The target is a STAS domain-containing protein from Arthrobacter: MSSRLKALVQMDLECSHARIEIRGSVDARNVQALYVVAKRTNAIMPGLDIFLDLKRATVLPEVMEQLLHYAEARQLPTRIDPAQSECRLSVSASAVPAQSPSALALAA

The starting antibody Fv, with each chain numbered sequentially: VH: EVQLQQSGPELVKPGASVKMSCKASGYTSTADSINWVKQSHGKSLEWIGRIFLDNGNIFYNQKFKGKATLTVDKSSRTAHMELRSLTSADSALYFCVRTGITGGGVADYWGQGTTVTVSS VL: DILLTQSPAILSVSPGERVSFSCRASQSVYLLLHWYQQRTNGSPRLVIKYATTLESGIPSRFSGSGSGTDFTLSINSVESEDIADYYCQQSLSTPWTFGGGTKLEIK

Modelled complex:
Amino acid sequence: MSSRLKALVQMDLECSHARIEIRGSVDARNVQALYVVAKRTNAIMPGLDIFLDLKRATVLPEVMEQLLHYAEARQLPTRIDPAQSECRLSVSASAVPAQSPSALALAA
Amino acid sequence: EVQLQQSGPELVKPGASVKMSCKASGYTSTADSINWVKQSHGKSLEWIGRIFLDNGNIFYNQKFKGKATLTVDKSSRTAHMELRSLTSADSALYFCVRTGITGGGVADYWGQGTTVTVSS
Amino acid sequence: DILLTQSPAILSVSPGERVSFSCRASQSVYLLLHWYQQRTNGSPRLVIKYATTLESGIPSRFSGSGSGTDFTLSINSVESEDIADYYCQQSLSTPWTFGGGTKLEIK
Repeated sequence: MSSRLKALVQMDLECSHARIEIRGSVDARNVQALYVVAKRTNAIMPGLDIFLDLKRATVLPEVMEQLLHYAEARQLPTRIDPAQSECRLSVSASAVPAQSPSALALAA
Repeated sequence: EVQLQQSGPELVKPGASVKMSCKASGYTSTADSINWVKQSHGKSLEWIGRIFLDNGNIFYNQKFKGKATLTVDKSSRTAHMELRSLTSADSALYFCVRTGITGGGVADYWGQGTTVTVSS
Repeated sequence: DILLTQSPAILSVSPGERVSFSCRASQSVYLLLHWYQQRTNGSPRLVIKYATTLESGIPSRFSGSGSGTDFTLSINSVESEDIADYYCQQSLSTPWTFGGGTKLEIK
């Protein structure tokens, strides 16, 4: 499960930027690991701009919508970050869609 | 079940302001947002902006910056939209719309709409 | 802004016929394309989410297909209760945008 999702964090502390590059498949089960990586990255310094790069990932549409919502909210899920600290997340999405057969397989 | 109850219709004069409300009941999540959508005469639907219920963060459609102001009262779970400097072009049906984790981020619950009529 | 173009503007059919509604996006919206039904004097109601997923409580005669830029909503046997305006909406990027709508009429 976790081996299907790879996260690489690249820090630019001079510009207060971080890039989290995701490769592999992102589904309802493994997206929690992505949120944990984002929380840990966010804790490195205040005011960090975090760019979530999903261009090389295949993301279930429901999960993509969750990520877009949390980026807009500037917060991570409460179960991941009970303190609800600001997390300045922006998202770049893949142009090649994953379709409903993948979603059905993950539900099984 | 989530329900969105909007305030009643408004008849106002050009140049005035109007403030309408949208009260949410049911499940509450930190990821939930209240969106506002304008439906002009005929059918045209336009997204105005959204406000997050937990922290009050706001994102506006650039077209409506300066026209609309979104606020939220967390304790009553009531969102408000104020439209200022009203003209006849602002006469429309205004919906509040919820998006949240259980709805997968889509606009899954719509209020009944608030009609604004601007007449001289 | 991502433009959504719906066609035709009006569909007139007899009960029991199959109908299809078209929505074209000016650029890829991935699978983040949703369909709404709005009956006269009613609020929009979600019918299909994520291009192909039927919303709970919506009759199985409704289906959605497509990805990227070209999307279709279909009703395989139209009933009188399906008389409404139908809108597509994208949620990939802000501002969220809607198509101009297609009116379904029953002869």

All structures and binding outcomes here are computed predictions, and none has been measured.

Q: Light-chain L31 rests against target P61 and P97. What happens with L31Y?

A: The variant ranks far worse than the starting design, which remains the current lead. No reliable pose emerges, so contacts cannot explain the result, though tyrosine may be too bulky here.

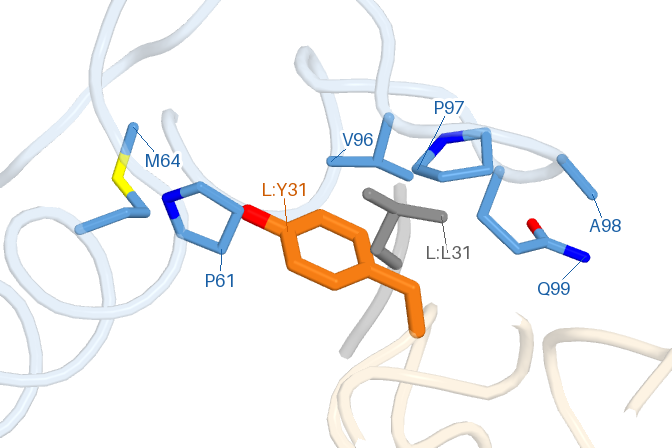
Light-chain L31Y near target P61 and P97, with the old side chain gray, the new one orange and target residues blue. Dashes in these pictures mark polar contacts in a single prediction; some don't hold up in repeat predictions, and the text doesn't count them.

Q: Heavy-chain F52 lies against target E72 and A73, and heavy-chain N55 hydrogen-bonds to that alanine's backbone. How do F52L and N55D fare together?

A: They are expected to reduce affinity sharply, and the pose is uncertain. Losing an aromatic face or adding negative charge near target E72 could be responsible.

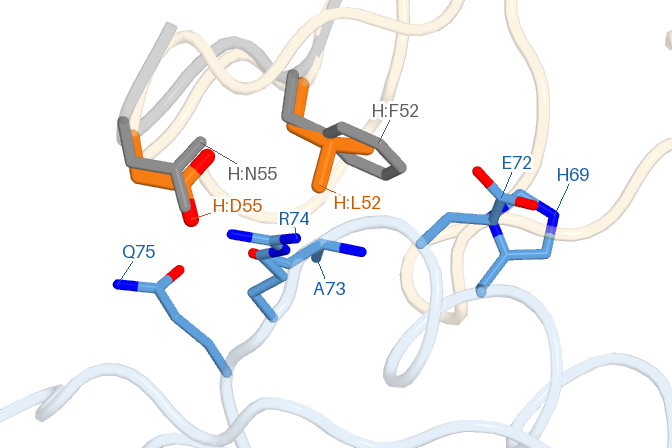
Heavy-chain F52L and N55D, overlaid on the earlier pose near target E72 and A73.

Q: Heavy-chain G100 grazes target H69, while light-chain S91 hydrogen-bonds to target E65. What follows from G100P with S91A?

A: The pair ranks worse, with no dependable pose. Alanine lacks serine's hydroxyl and proline restricts the CDR-H3 backbone, so either might hurt.

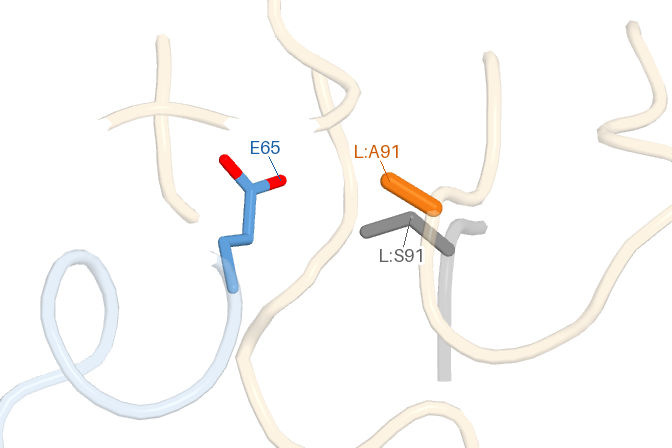
Light-chain S91A beside target E65.

Q: Heavy-chain V106 only brushes target E65, and light-chain S93 has no lasting contact. What do V106I and S93P do?

A: They are expected to enhance affinity greatly, and both enter the current lead. Heavy-chain I106 packs against target E65, Q66 and H69, and light-chain P93 meets target L68. Heavy-chain I101 also reaches target Q66, and light-chain Y50 gains a hydrogen bond to target E65. Isoleucine's extra carbon plausibly fills space along the helix while proline steadies CDR-L3, but their contributions cannot be separated.

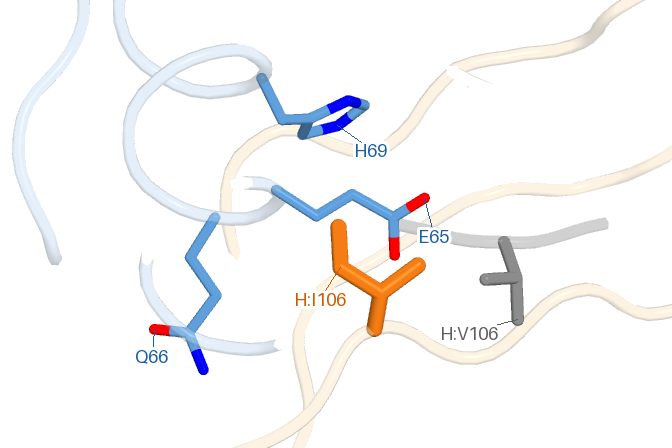
Heavy-chain V106I near target E65, Q66 and H69, with the old binder overlaid on the new pose.

Q: Light-chain L31 now touches target P61, and light-chain L92 touches target P97. How does L31M with L92P compare?

A: It is inferior to the current lead by the score. Light-chain M31 keeps its contact and light-chain P92 meets target E65 and L68, but the pose moves. Heavy-chain R50 loses its salt bridge to target E72, which may outweigh the new packing.

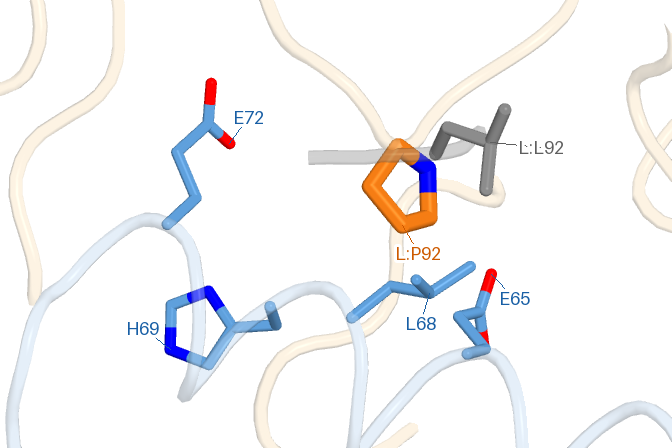
Light-chain L92P near target E65 and L68, with the old binder overlaid on the new pose.

Q: Heavy-chain T30 skims target Y70, L76 and T78, and light-chain L32 sits against target P61. What about T30V with L32F?

A: This trial ranks far worse and yields no trustworthy pose. One possibility is that phenylalanine crowds the start of the target helix.

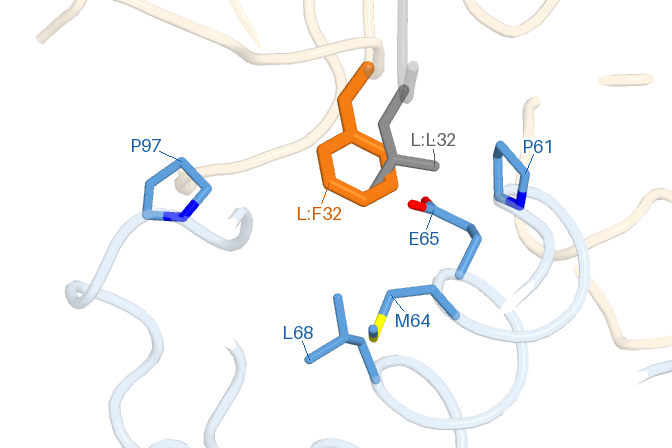
Light-chain L32F near target P61, M64 and E65.

Q: Heavy-chain F59 contacts target E72. Light-chain Y50 covers target P61, E62 and E65, hydrogen-bonding to the last. What comes of F59H with Y50R?

A: The modelled interface deteriorates badly. Heavy-chain H59 hydrogen-bonds to target E72 and light-chain R50 forms a salt bridge with target E65, but the antibody shifts, losing heavy-chain contacts with target Q66, H69 and Y70. The new polar pairs apparently cannot repay that packing.

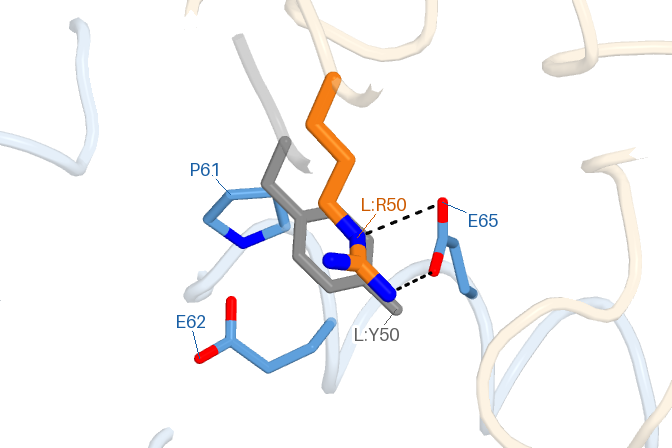
Light-chain Y50R beside target P61, E62 and E65.

Q: In the current lead, light-chain L31 leans on target P61. How does L31Y fare in this setting?

A: It ranks far worse again. The pose is unresolved, but the carried mutations seem not to make tyrosine acceptable.

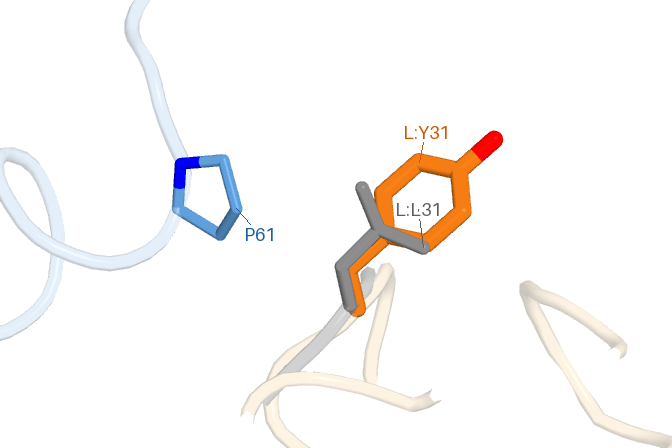
Light-chain L31Y, overlaid on the earlier pose beside target P61.

Q: Heavy-chain T99 packs against target H69, and light-chain L31 against target P61. What if T99K accompanies L31Y?

A: Predicted affinity falls. Heavy-chain K99 hardly reaches target H69. Light-chain Y31 touches target P61 and hydrogen-bonds to the backbone of target V59, while light-chain Y30 loses those same contacts. The new tyrosine thus appears to displace its neighbor.

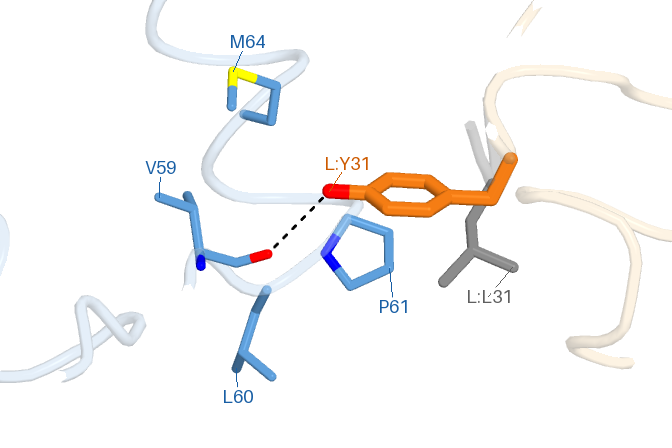
Light-chain L31Y near target V59, L60 and P61.

Q: Light-chain L31 contacts target P61, and light-chain T94 grazes target E72. How do L31I and T94Y perform?

A: They are far inferior by the score, with no credible pose to explain why. Either isoleucine's different branching or tyrosine's bulk could fit poorly.

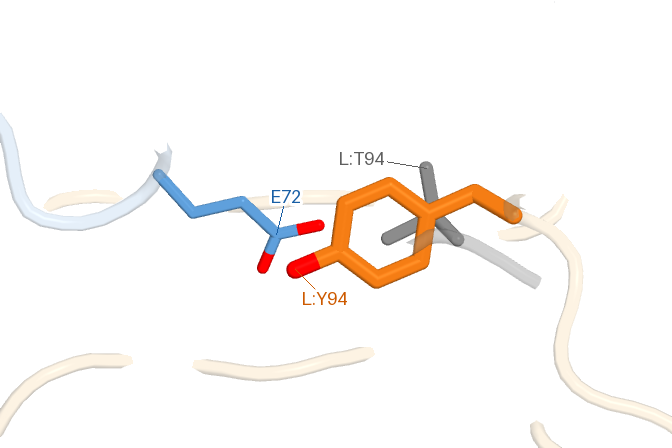
Light-chain T94Y, overlaid on the earlier pose beside target E72.

Q: Heavy-chain F52 covers target H69, E72 and A73. Light-chain Y30 touches target P61 and A95 and hydrogen-bonds to the backbone of target V59. What results from F52Y with Y30A?

A: A large drop in affinity is predicted. Heavy-chain Y52 keeps its packing and adds a hydrogen bond to target E72, whereas light-chain A30 makes no stable contact. Losing the light-chain ring and its hydrogen bond is the likelier cause, though this trial does not isolate it.

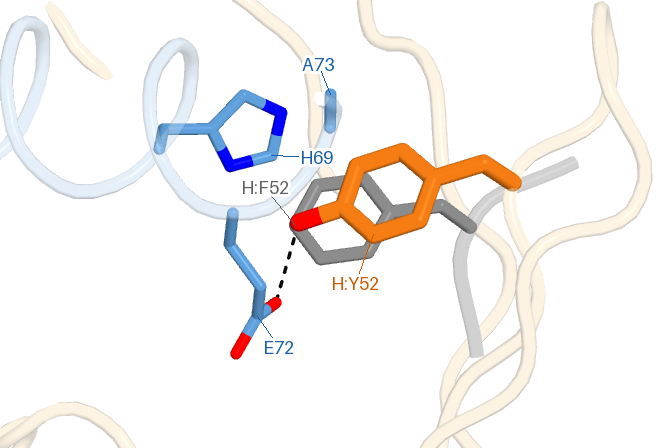
Heavy-chain F52Y beside target H69, E72 and A73.

Q: Heavy-chain T30 lightly touches target Y70, L76 and T78, and heavy-chain I106 lies along target E65, Q66 and H69. What do T30P and I106V bring?

A: The design ranks far worse. Heavy-chain P30 holds no contact, heavy-chain V106 only skims target E65, and the pose shifts. This fits a need for isoleucine's reach, although the proline may contribute.

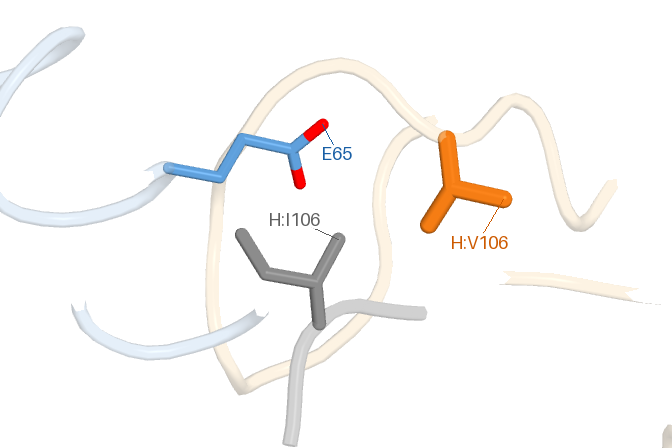
Heavy-chain I106V beside target E65, with the old binder overlaid on the new pose.

Q: Light-chain Q27 brushes target P97. What is the effect of Q27V?

A: It is expected to reduce affinity. The valine makes no persistent contact, and light-chain P93 loses its packing against target L68, suggesting an indirect effect on the neighboring loop.

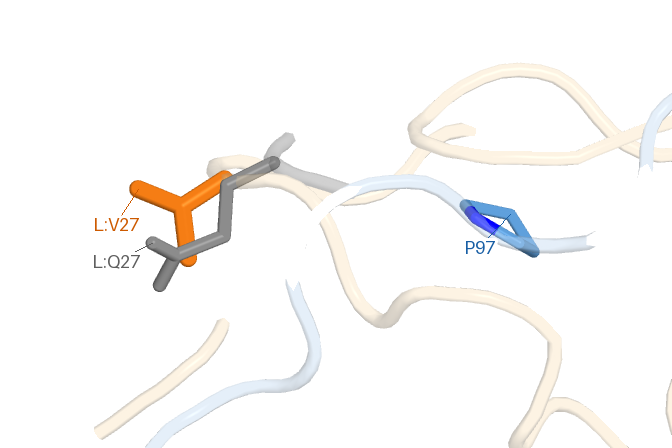
Light-chain Q27V near target P97.

Q: Heavy-chain N55 hydrogen-bonds to the backbone of target A73. How does N55R compare?

A: It is superior by the score and joins the current lead. Heavy-chain R55 hydrogen-bonds to the backbone of target Q84 and packs against target E86, while heavy-chain D54 gains a hydrogen bond to target Q75. Arginine's length probably brings this loop within reach, and its charge may suit the nearby glutamate.

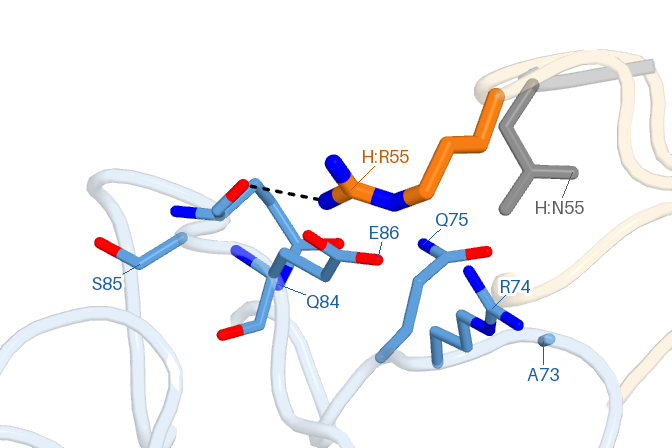
Heavy-chain N55R near target A73, Q75, Q84 and E86.

Q: Heavy-chain S33 makes glancing contact with target H69. What happens with S33A?

A: The ranking is essentially unchanged, and the current lead keeps serine. Alanine touches target H69 just as lightly, so the hydroxyl seems to contribute little.

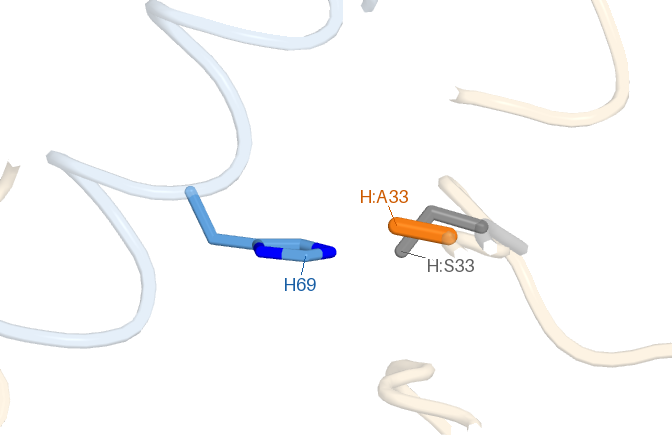
Heavy-chain S33A beside target H69.

Q: Light-chain L31 still rests on target P61. What does L31Y do with heavy-chain R55 present?

A: The modelled interface deteriorates markedly. The tyrosine touches target P61 and S100, but the pose moves and heavy-chain contacts with target Q66, H69 and Y70 are lost. Accommodating the ring may unseat the heavy chain.

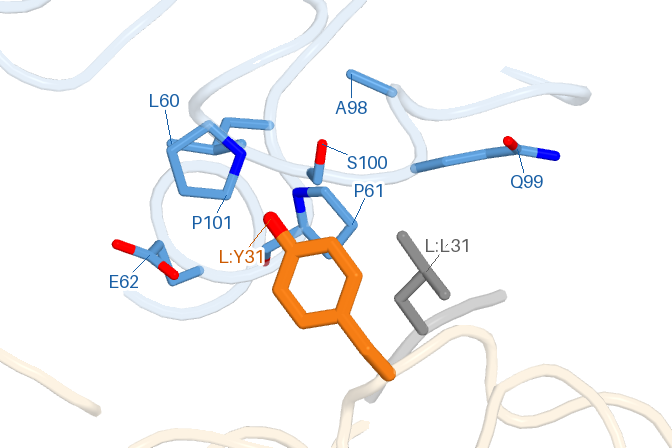
Light-chain L31Y near target P61 and S100.

Q: Light-chain Y50 spans target P61, E62 and E65, with a hydrogen bond to the last. How does Y50P fare?

A: It ranks far worse. Proline still touches target P61 and E65 but loses the hydrogen bond and the contact with target E62. New hydrogen bonds from heavy-chain T30 to target Q75 and Q84 apparently do not compensate.

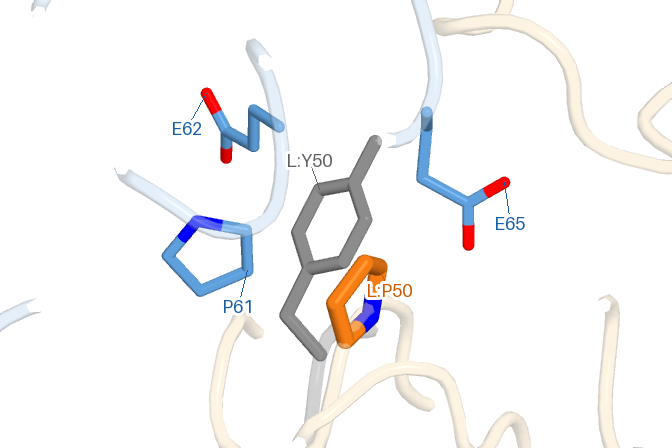
Light-chain Y50P beside target P61, E62 and E65.

Q: Heavy-chain S33 grazes target H69, and light-chain L31 meets target P61. What follows from S33Q with L31Y?

A: The pair is expected to reduce affinity greatly, and no convincing pose appears. The tyrosine does similar damage alone, so glutamine's effect is unknown.

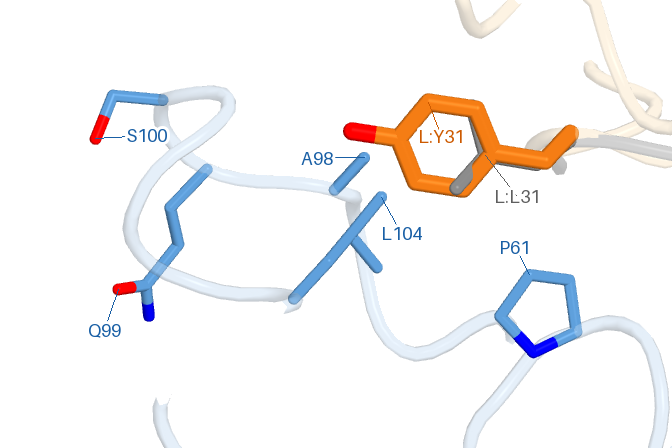
Light-chain L31Y, overlaid on the earlier pose near target P61 and S100.

Q: Which design ranks best overall?

A: The one carrying heavy-chain N55R and V106I with light-chain S93P ranks far better than the start, and its interface is confidently predicted.

Its sequence is: VH: EVQLQQSGPELVKPGASVKMSCKASGYTSTADSINWVKQSHGKSLEWIGRIFLDRGNIFYNQKFKGKATLTVDKSSRTAHMELRSLTSADSALYFCVRTGITGGGIADYWGQGTTVTVSS VL: DILLTQSPAILSVSPGERVSFSCRASQSVYLLLHWYQQRTNGSPRLVIKYATTLESGIPSRFSGSGSGTDFTLSINSVESEDIADYYCQQSLPTPWTFGGGTKLEIK

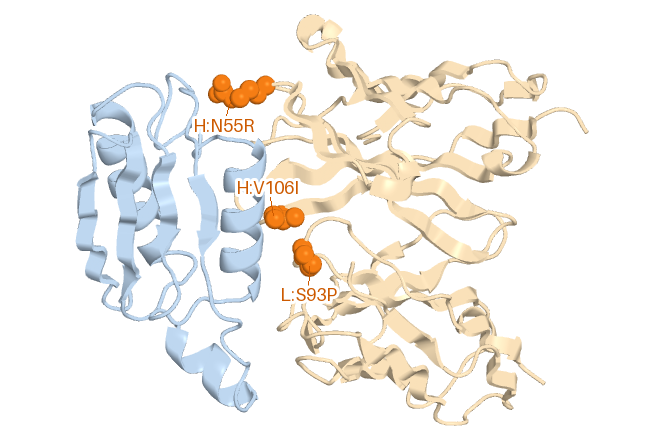
The whole final complex, with the target pale blue, the binder pale orange and side chains that differ from the start as orange spheres.

Q: What does this target want from a binder?

A: The predictions favor close packing along the target's helical stretch from P61 to A73. At one end, light-chain Y30, L31, L32 and Y50 surround target P61 with aromatic and aliphatic surfaces, while light-chain Y50 and S91 offer hydrogen bonds to target E65. In the middle, heavy-chain I101 and I106 provide hydrophobic reach to target Q66 and H69. At the other end, target E72 takes a salt bridge from heavy-chain R50 and aromatic packing from heavy-chain F52 and F59. A long, positive side chain at heavy-chain 55 extends the interface to target Q84 and E86. Light-chain P93 is favored alongside heavy-chain I106, though its separate value is unknown.

The predictions argue against tyrosine at light-chain 31, replacing light-chain Y50 or stripping light-chain Y30 of its ring, and any new contact that comes at the price of the heavy chain's seat on the helix.